# Tuning a minibinder against TonB

A leucine in a loop of TonB offers a greasy knob for a binder to close around, with backbone groups on either side available for hydrogen bonds. The target here is Protein TonB from Oxalobacteraceae, possibly a single domain of it, and its partner is an 87-residue helical minibinder.

Target sequence: MMNAKIRASLYCVSAIMLAACTNKLAETPAPPATTPDATSTAATLDDYKRALAQRIVAVNSTQVYVGRPQALLRAVIVLKYFVNADGQLLRADVLRTNRDRKAEATALAALRRAAPFPKPDSRFLRRGEVELAESWLFNDDGRFQLRSVAEQQMDE

Starting binder: DDELERAFREFRRDVRAEFRRTGSIEEAFRAHIPELLRFFGADPEEFLRAFLQGEIPPGLSPRERRLFRRLQQEFFEIQLELHDLQQ

The predicted pose of the binder on its target:
């Protein structure tokens, strides 16, 4: 069951077509579109917080579980973090923790990996910074979901 | 409806009281989850396993599925509240 025996002229075309097909293999999924110079279009601070949460999830997708959180979470880590006018992460503090050291480290690393963020609207800035908080909800396997994202899924 | 809402209020109250007594979110939840799952009329152990894993058991009517998701939402909210109290 073969289209392999096309014609003698197609034999030469096949060679060219194989070279053209190999160019396709280099294409990978595009990285997240958000860059340090991209500005958020969020109308409210809450919408901005949700946009940042979605970026954190997208950048850390291999460490994020999909679906509803398990009923008994392994850890809940709350981070407070600060973003400047340029979308740069300035600092992060563990605001609340259940003392799971691995979960704390994972949450901080996930936050840092997602920087830089979309630039906040100037209305949200206080002394050049916006203060944000987010909760990491860990399952037993060490993967997480963010509270902002999990609350949306629970409503569905 | 009214019975269900009363059951949720009692669950929240009882879980908080158990947590204050033991200091353990896990003990508080495990002590009171089975009573709330009785509303489904099925084997409590099978439903408990599905509930703890964040799954919805097969064979639920649309109404029962909404109730089960409501239970998951209550657990999510109360668990976060109790974590806040641990700090």
């Amino acid at each position: 069951m073969m289209n392999a025996k096309i014609r003698a002229s197609l034999y030469c075309v096949s060679a060219i077509m194989l070279a053209a097909c190999t160019n396709k293999l280099a294409e990978t999924p595009a990285p997240p579109a958000t860059t340090p110079d991209a500005t958020s279009t969020a109308a409210t601070l809450d919408d901005y917080k949700r946009a940042l949460a979605q970026r954190i999830v997208a950048v850390n997708s291999t460490q994020v579980y999909v679906g509803r959180p398990q009923a008994l979470l392994r850890a809940v880590i709350v981070l407070k973090y600060f973003v400047n006018a340029d979308g740069q992460l300035l600092r992060a503090d563990v605001l609340r923790t259940n003392r799971d050291r691995k979960a704390e480290a994972t949450a901080l690393a996930a936050l840092r990996r997602a920087a830089p963020f979309p630039k906040p609207d100037s209305r949200f800035l206080r002394r050049g910074e916006v203060e944000l908080a987010e909760s990491w909800l860990f399952n037993d396997d060490g993967r997480f979901q963010l509270r902002s994202v999990a609350e949306q899924q629970m409503d569905e | 409806d009214d019975e269900l809402e009363r059951a949720f209020r009692e669950f929240r109250r009882d879980v908080r009281a158990e947590f204050r007594r033991t200091g353990s979110i896990e003990e508080a939840f495990r002590a009171h989850i089975p009573e709330l799952l009785r509303f489904f009329g099925a084997d409590p152990e099978e439903f408990l396993r599905a509930f703890l894993q964040g799954e919805i058991p097969p064979g639920l009517s649309p109404r029962e599925r909404r109730l089960f998701r409501r239970l998951q939402q209550e657990f999510f909210e109360i668990q976060l509240e109790l974590h806040d109290l641990q700090q």

Every structure and binding outcome here is a prediction, with no measurement behind it. Each trial mutates the baseline, meaning the best binder so far, and is compared with it.

## Trial 1: p.Gln79Asp

Binder Gln79, in helix 4, hydrogen-bonds to the backbone of target Ala71 and Leu73 and rests against Leu72 and Leu73. With aspartate there, computed binding goes down. No reliable pose emerges, but a shorter, charged side chain that cannot donate hydrogen bonds probably suits this backbone poorly.

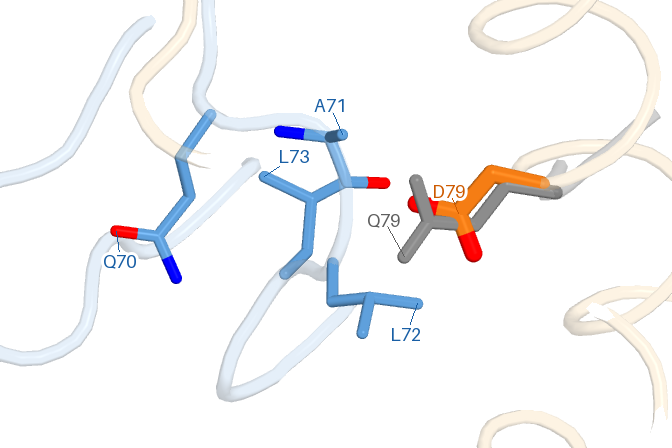
The p.Gln79Asp variant is overlaid on the baseline pose near target Ala71, Leu72 and Leu73, with the old side chain gray, the new one orange and the target blue. Each close-up shows one of several predicted models, with close polar atoms joined by dashes; the text follows the consensus of the predictions, so the two can differ.

## Trial 2: p.Arg69Glu + p.Phe75Tyr

Binder Arg69 sits near the similarly charged target Arg68, while binder Phe75 grazes target Ala71. The pair is expected to reduce affinity. Reversing the charge looks attractive on paper, but without a dependable pose, the loss cannot be traced to either mutation.

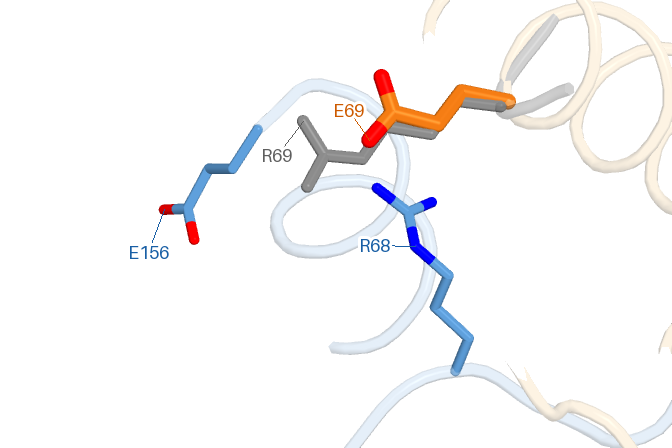
Here p.Arg69Glu is overlaid on the baseline pose beside target Arg68 and Glu156.

## Trial 3: p.Glu26Arg + p.Glu27Arg + p.Phe76Ile + p.Leu80Val

Binder Glu26 touches target Leu72, and Glu27 has no lasting contact. Binder Phe76 covers target Pro69, Leu137, Ala150, Glu151 and Met154, while binder Leu80 meets target Val76 and Arg147. Computed binding is about level, so the baseline stays.

The pose shifts: the new Ile76 meets target Pro69, Ala71, Leu73 and Met154, and the new Val80 keeps only target Arg147. That arginine gains a salt bridge from binder Glu77, perhaps offsetting lost packing.

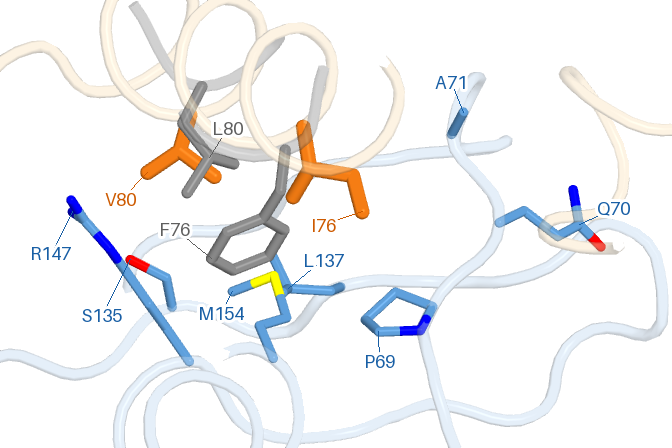
Mutations p.Phe76Ile + p.Leu80Val appear with target Pro69, Leu137, Arg147 and Met154.

## Trial 4: p.Phe51Asn + p.Gly54Gln + p.Gln79Ile + p.Leu80Ser

Binder Phe51 leans on target Ala71, and binder Gly54 skims target Arg68 and Pro69. Binder Gln79 holds the loop backbone, and neighboring Leu80 touches target Val76 and Arg147. Computed binding drops, and the pose is uncertain. Losing the amide and two hydrophobic side chains together is a plausible cause.

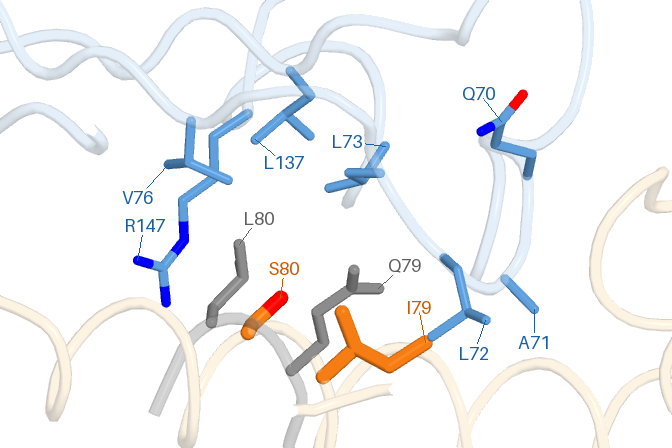
Mutations p.Gln79Ile + p.Leu80Ser are overlaid on the baseline pose near target Ala71, Leu73 and Val76.

## Trial 5: p.Gln79Ile + p.His83Ile + p.Asp84Trp

Besides the loop-binding glutamine, the binder gives up His83, which touches target Val76, and Asp84, which forms a salt bridge with target Arg96. These mutations are expected to reduce affinity. No convincing complex results, possibly because bulky hydrophobic groups cannot replace the polar links.

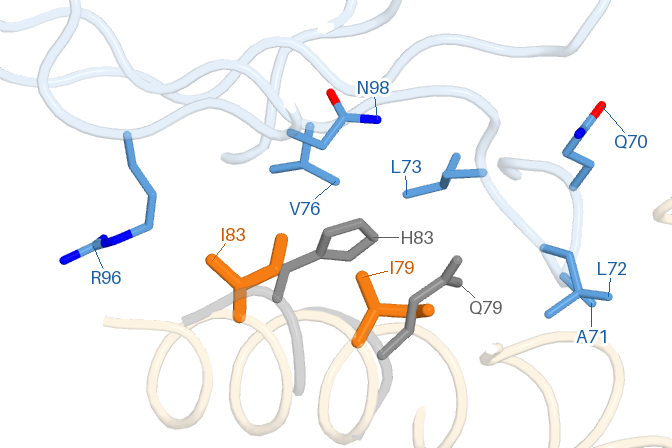
Mutations p.Gln79Ile + p.His83Ile are overlaid on the baseline pose near target Leu73, Val76 and Asn98.

## Trial 6: p.Gln79Leu + p.Leu80Lys

Binder Gln79 again loses its backbone-binding amide, while Leu80, against target Val76 and Arg147, becomes positively charged. Computed binding goes down, leaving the placement unclear. Leucine's side chain cannot hydrogen-bond, and lysine may be repelled by target Arg147.

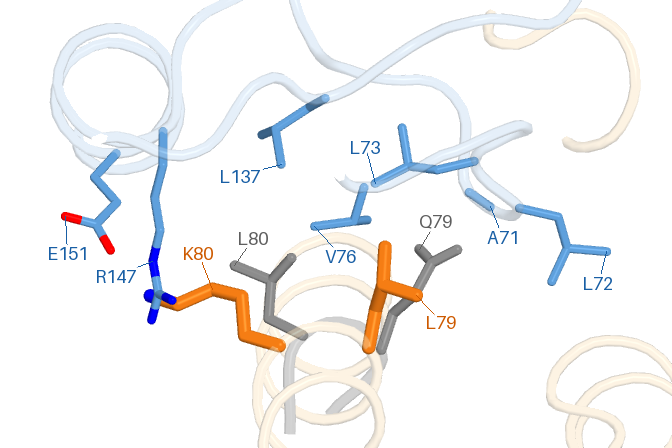
Mutations p.Gln79Leu + p.Leu80Lys are overlaid on the baseline pose near target Leu73, Val76 and Arg147.

## Trial 7: p.Phe51Ile + p.Phe76Asn + p.Gln79Ile

Binder Phe51 and Gln79 both engage target Ala71, and binder Phe76 covers the patch around target Leu137 and Met154. The combination lowers computed binding. There is no trustworthy pose to inspect, though weakening both the loop grip and the hydrophobic cover could explain it.

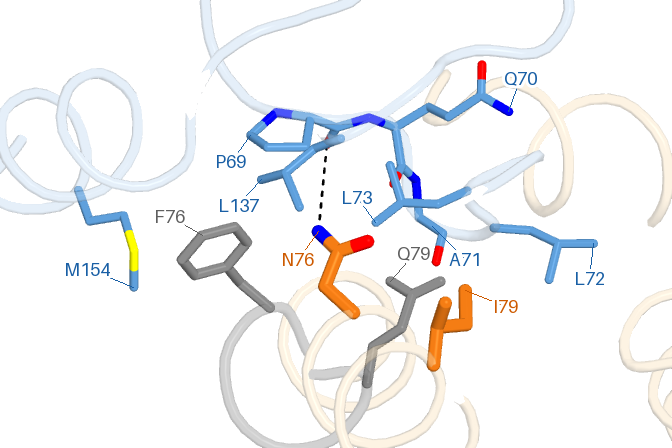
Mutations p.Phe76Asn + p.Gln79Ile appear with target Ala71, Leu73, Leu137 and Met154.

## Trial 8: p.Glu26Arg + p.Phe51Val + p.Leu52Pro + p.Phe75His

Binder Glu26 and Leu52 flank target Leu72. Target Ala71 receives packing from binder Phe51, a light touch from Phe75 and a backbone hydrogen bond from Leu52. Predicted affinity falls, and no pose is well supported. Proline may distort helix 3 and disturb that bond, but its effect is not isolated.

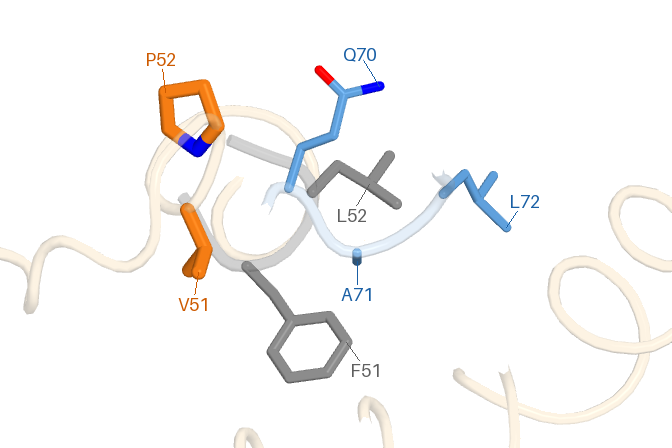
Mutations p.Leu52Pro + p.Phe51Val are overlaid on the baseline pose beside target Gln70, Ala71 and Leu72.

## Trial 9: p.Arg69Asn + p.Gln72His + p.Gln73Arg + p.Asp84Thr

Binder Arg69 faces target Arg68, and binder Gln72 brushes target Arg68 and Met154. Binder Gln73 touches that methionine, while binder Asp84 pairs with target Arg96. Computed binding goes up, and all four mutations enter the baseline.

The new Asn69 and His72 both hydrogen-bond to target Arg68, and the histidine also bonds to the backbone of target Pro69. Binder Arg73 forms a salt bridge with target Asp155, while binder Thr84 rests on target Arg96. Replacing a charge repulsion with polar partners likely helps, although the credit is shared.

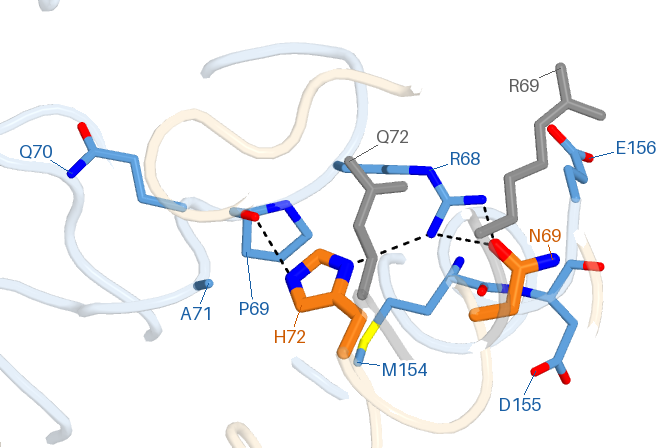
Mutations p.Gln72His + p.Arg69Asn appear with target Arg68, Pro69, Met154 and Asp155.

## Trial 10: p.Phe75Met + p.His83Met

In this baseline, binder Phe75 contacts target Ala71, and binder His83 contacts target Val76 and Asn98. The two methionines are expected to enhance affinity, and both are kept. Binder Met75 stays on target Ala71, while binder Met83 lies against target Ala75 and Asn98. Flexible side chains may fit more closely, but the contacts offer no clear explanation.

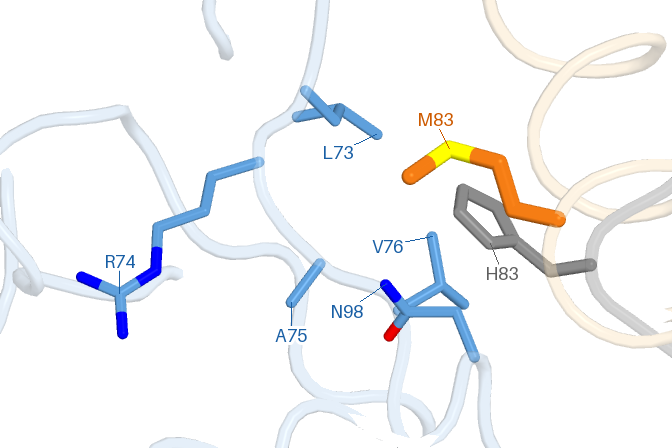
Mutation p.His83Met appears with target Ala75, Val76 and Asn98.

## Trial 11: p.Phe76Ile

Binder Phe76 now touches target Leu137, Arg147, Glu151 and Met154. With isoleucine as the only change, computed binding goes up, and the mutation is carried forward.

Ile76 meets target Leu73, Leu137 and Met154, and the backbone of binder Leu80 gains a hydrogen bond to target Arg96. A compact hydrophobic group probably lets the helix settle more comfortably. The same mutation brings no net gain in trial 3, so its surroundings seem to matter.

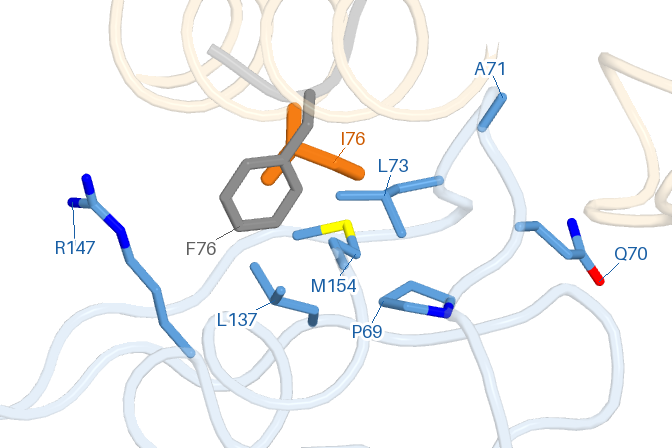
Mutation p.Phe76Ile appears with target Leu73, Leu137 and Met154.

## Trial 12: p.Leu80Met + p.Gln86Met

Binder Leu80 touches target Val76 and Arg147, and the backbone of binder Gln86 bonds to target Arg99. Predicted affinity is essentially unchanged, and neither mutation is kept. Binder Met80 reaches target Leu137 and binder Met86 meets target Leu95 and Arg96. However, binder Ile76 leaves target Leu137, suggesting that packing is merely redistributed.

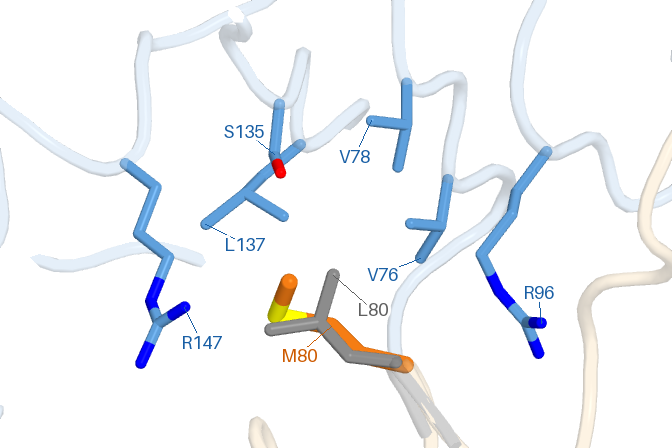
Mutation p.Leu80Met appears with target Val76, Leu137 and Arg147.

## Trial 13: p.Ile78Leu + p.Gln79Asn + p.Leu82Tyr + p.Gln86Leu

Binder Ile78 and Leu82 make no persistent contact, Gln79 grips the target loop, and Gln86 bonds to target Arg99. Computed binding goes down.

Asn79 preserves the bonds to the loop, but binder Leu86 only grazes target Arg99, and binder His72 loses packing against target Pro69 and Ala71. The shorter amide may pull the helix out of position, though the other mutations could contribute.

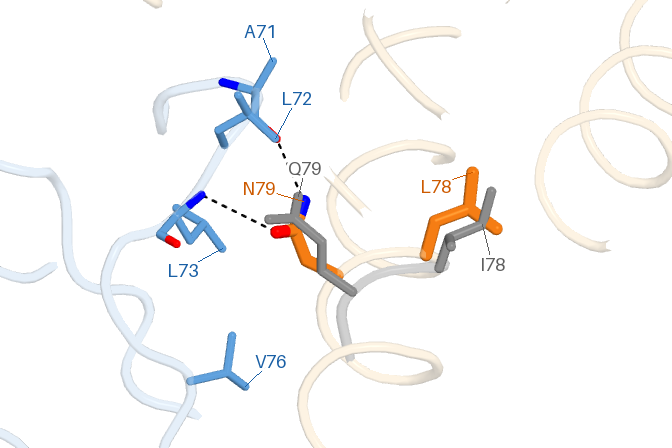
Mutations p.Gln79Asn + p.Ile78Leu appear with target Ala71, Leu72 and Leu73.

## Trial 14: p.Thr84Ser

Binder Thr84 nestles against target Val76, Arg96 and Thr97 and hydrogen-bonds to the arginine. Computed binding holds about steady, and threonine stays. Serine retains only packing against target Arg96, which suggests that the other contacts add little.

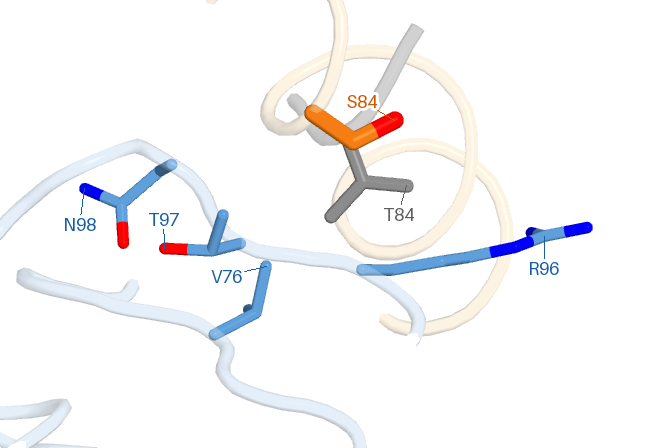
Mutation p.Thr84Ser appears with target Val76, Arg96 and Thr97.

## Trial 15: p.Asn69Arg + p.Leu80Phe + p.Met83Leu

Binder Asn69 bonds to target Arg68. Binder Leu80 and Met83 share target Val76 and reach Arg147 and Asn98, respectively. This set is expected to reduce affinity.

The restored Arg69 again faces a like charge, and binder Leu83 scarcely reaches the target. Binder Phe80 spreads over target Val76, Val78, Arg96, Ser135 and Arg147, but that wider footprint apparently fails to compensate and may itself crowd the interface.

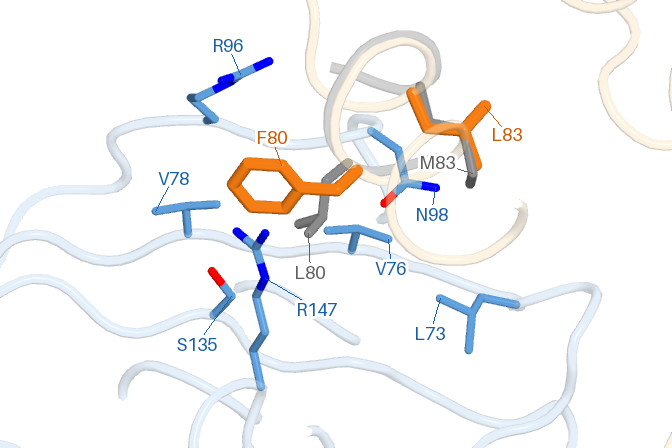
Mutations p.Leu80Phe + p.Met83Leu appear with target Val76, Val78, Asn98 and Arg147.

## Trial 16: p.Gln53Glu + p.Arg73Phe + p.Gln79Trp

Binder Gln53 skims target Gln70, binder Arg73 rests on target Met154, and binder Gln79 holds the loop backbone. Computed binding goes down sharply.

Binder Glu53 makes no lasting contact, and Phe73 touches target Glu151 and Met154. The new Trp79 lies across target Leu73, Ala75, Val76 and Asn98 without the glutamine's hydrogen bonds. Trading those bonds for bulk is probably part of the cost.

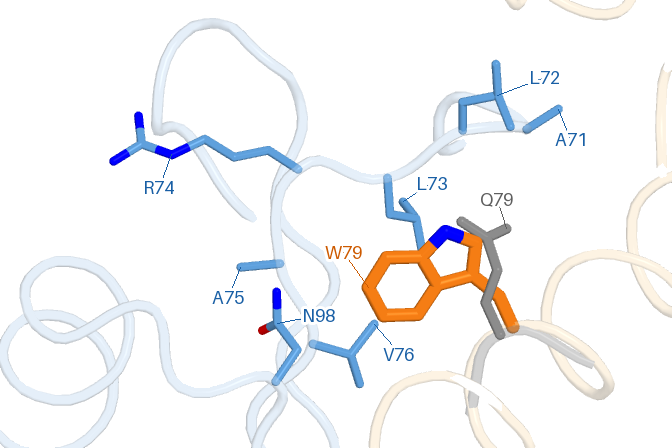
Mutation p.Gln79Trp appears with target Ala71, Leu73, Val76 and Asn98.

## Trial 17: p.Ile25Leu + p.Gly41Ser + p.Leu80Val

Binder Ile25 brushes target Leu72, binder Gly41 has no stable contact, and binder Leu80 touches target Val76 and Arg147 while its backbone bonds to Arg96. The trio is expected to enhance affinity greatly and becomes the baseline.

Binder Val80 touches only target Val76, and neither Leu25 nor Ser41 engages the target steadily. Elsewhere, binder Leu52 gains packing against target Leu72, and binder His72 regains its bond to target Arg68. A smaller residue may improve the helix's seating, but valine also features in the neutral trial 3, and the other mutations could act through the fold.

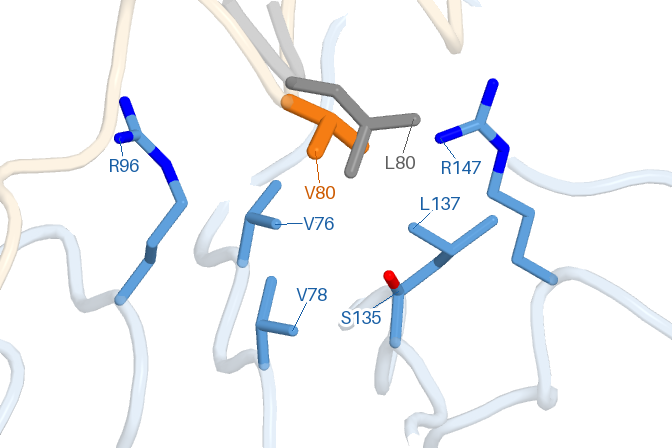
Mutation p.Leu80Val appears with target Val76, Leu137 and Arg147.

## What TonB wants from a binder

The best design comes from trial 17, with computed binding far above the start. It carries p.Ile25Leu + p.Gly41Ser + p.Arg69Asn + p.Gln72His + p.Gln73Arg + p.Phe75Met + p.Phe76Ile + p.Leu80Val + p.His83Met + p.Asp84Thr.

Final binder: DDELERAFREFRRDVRAEFRRTGSLEEAFRAHIPELLRFFSADPEEFLRAFLQGEIPPGLSPRERRLFNRLHREMIEIQVELMTLQQ

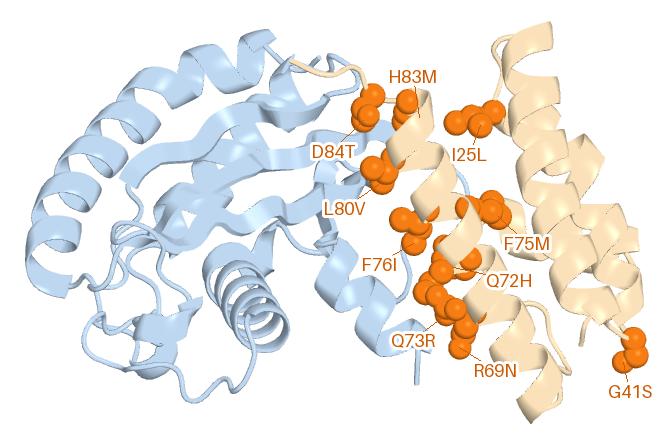
The final complex shows the target in pale blue and the binder in pale orange, with mutated side chains as orange spheres.

The predictions favor an interface built on helix 4, with binder Gln79 bonding to the backbone of target Ala71 and Leu73. Binder Glu26, Phe29, Phe51 and Leu52 enclose the same loop. Polar residues at binder positions 69 and 72 suit target Arg68, and arginine at binder position 73 can pair with target Asp155.

For packing, the predictions favor modest hydrophobic side chains on the binder: isoleucine at 76, valine at 80 and methionine at 75 and 83. Of these, only the isoleucine is tested alone. Threonine and serine serve about equally at 84.

The modelled results argue against replacing binder Gln79, since every variant that does so fares worse. More tentatively, they discourage a positive charge at binder position 69, proline at 52, and polar or aromatic side chains at 80.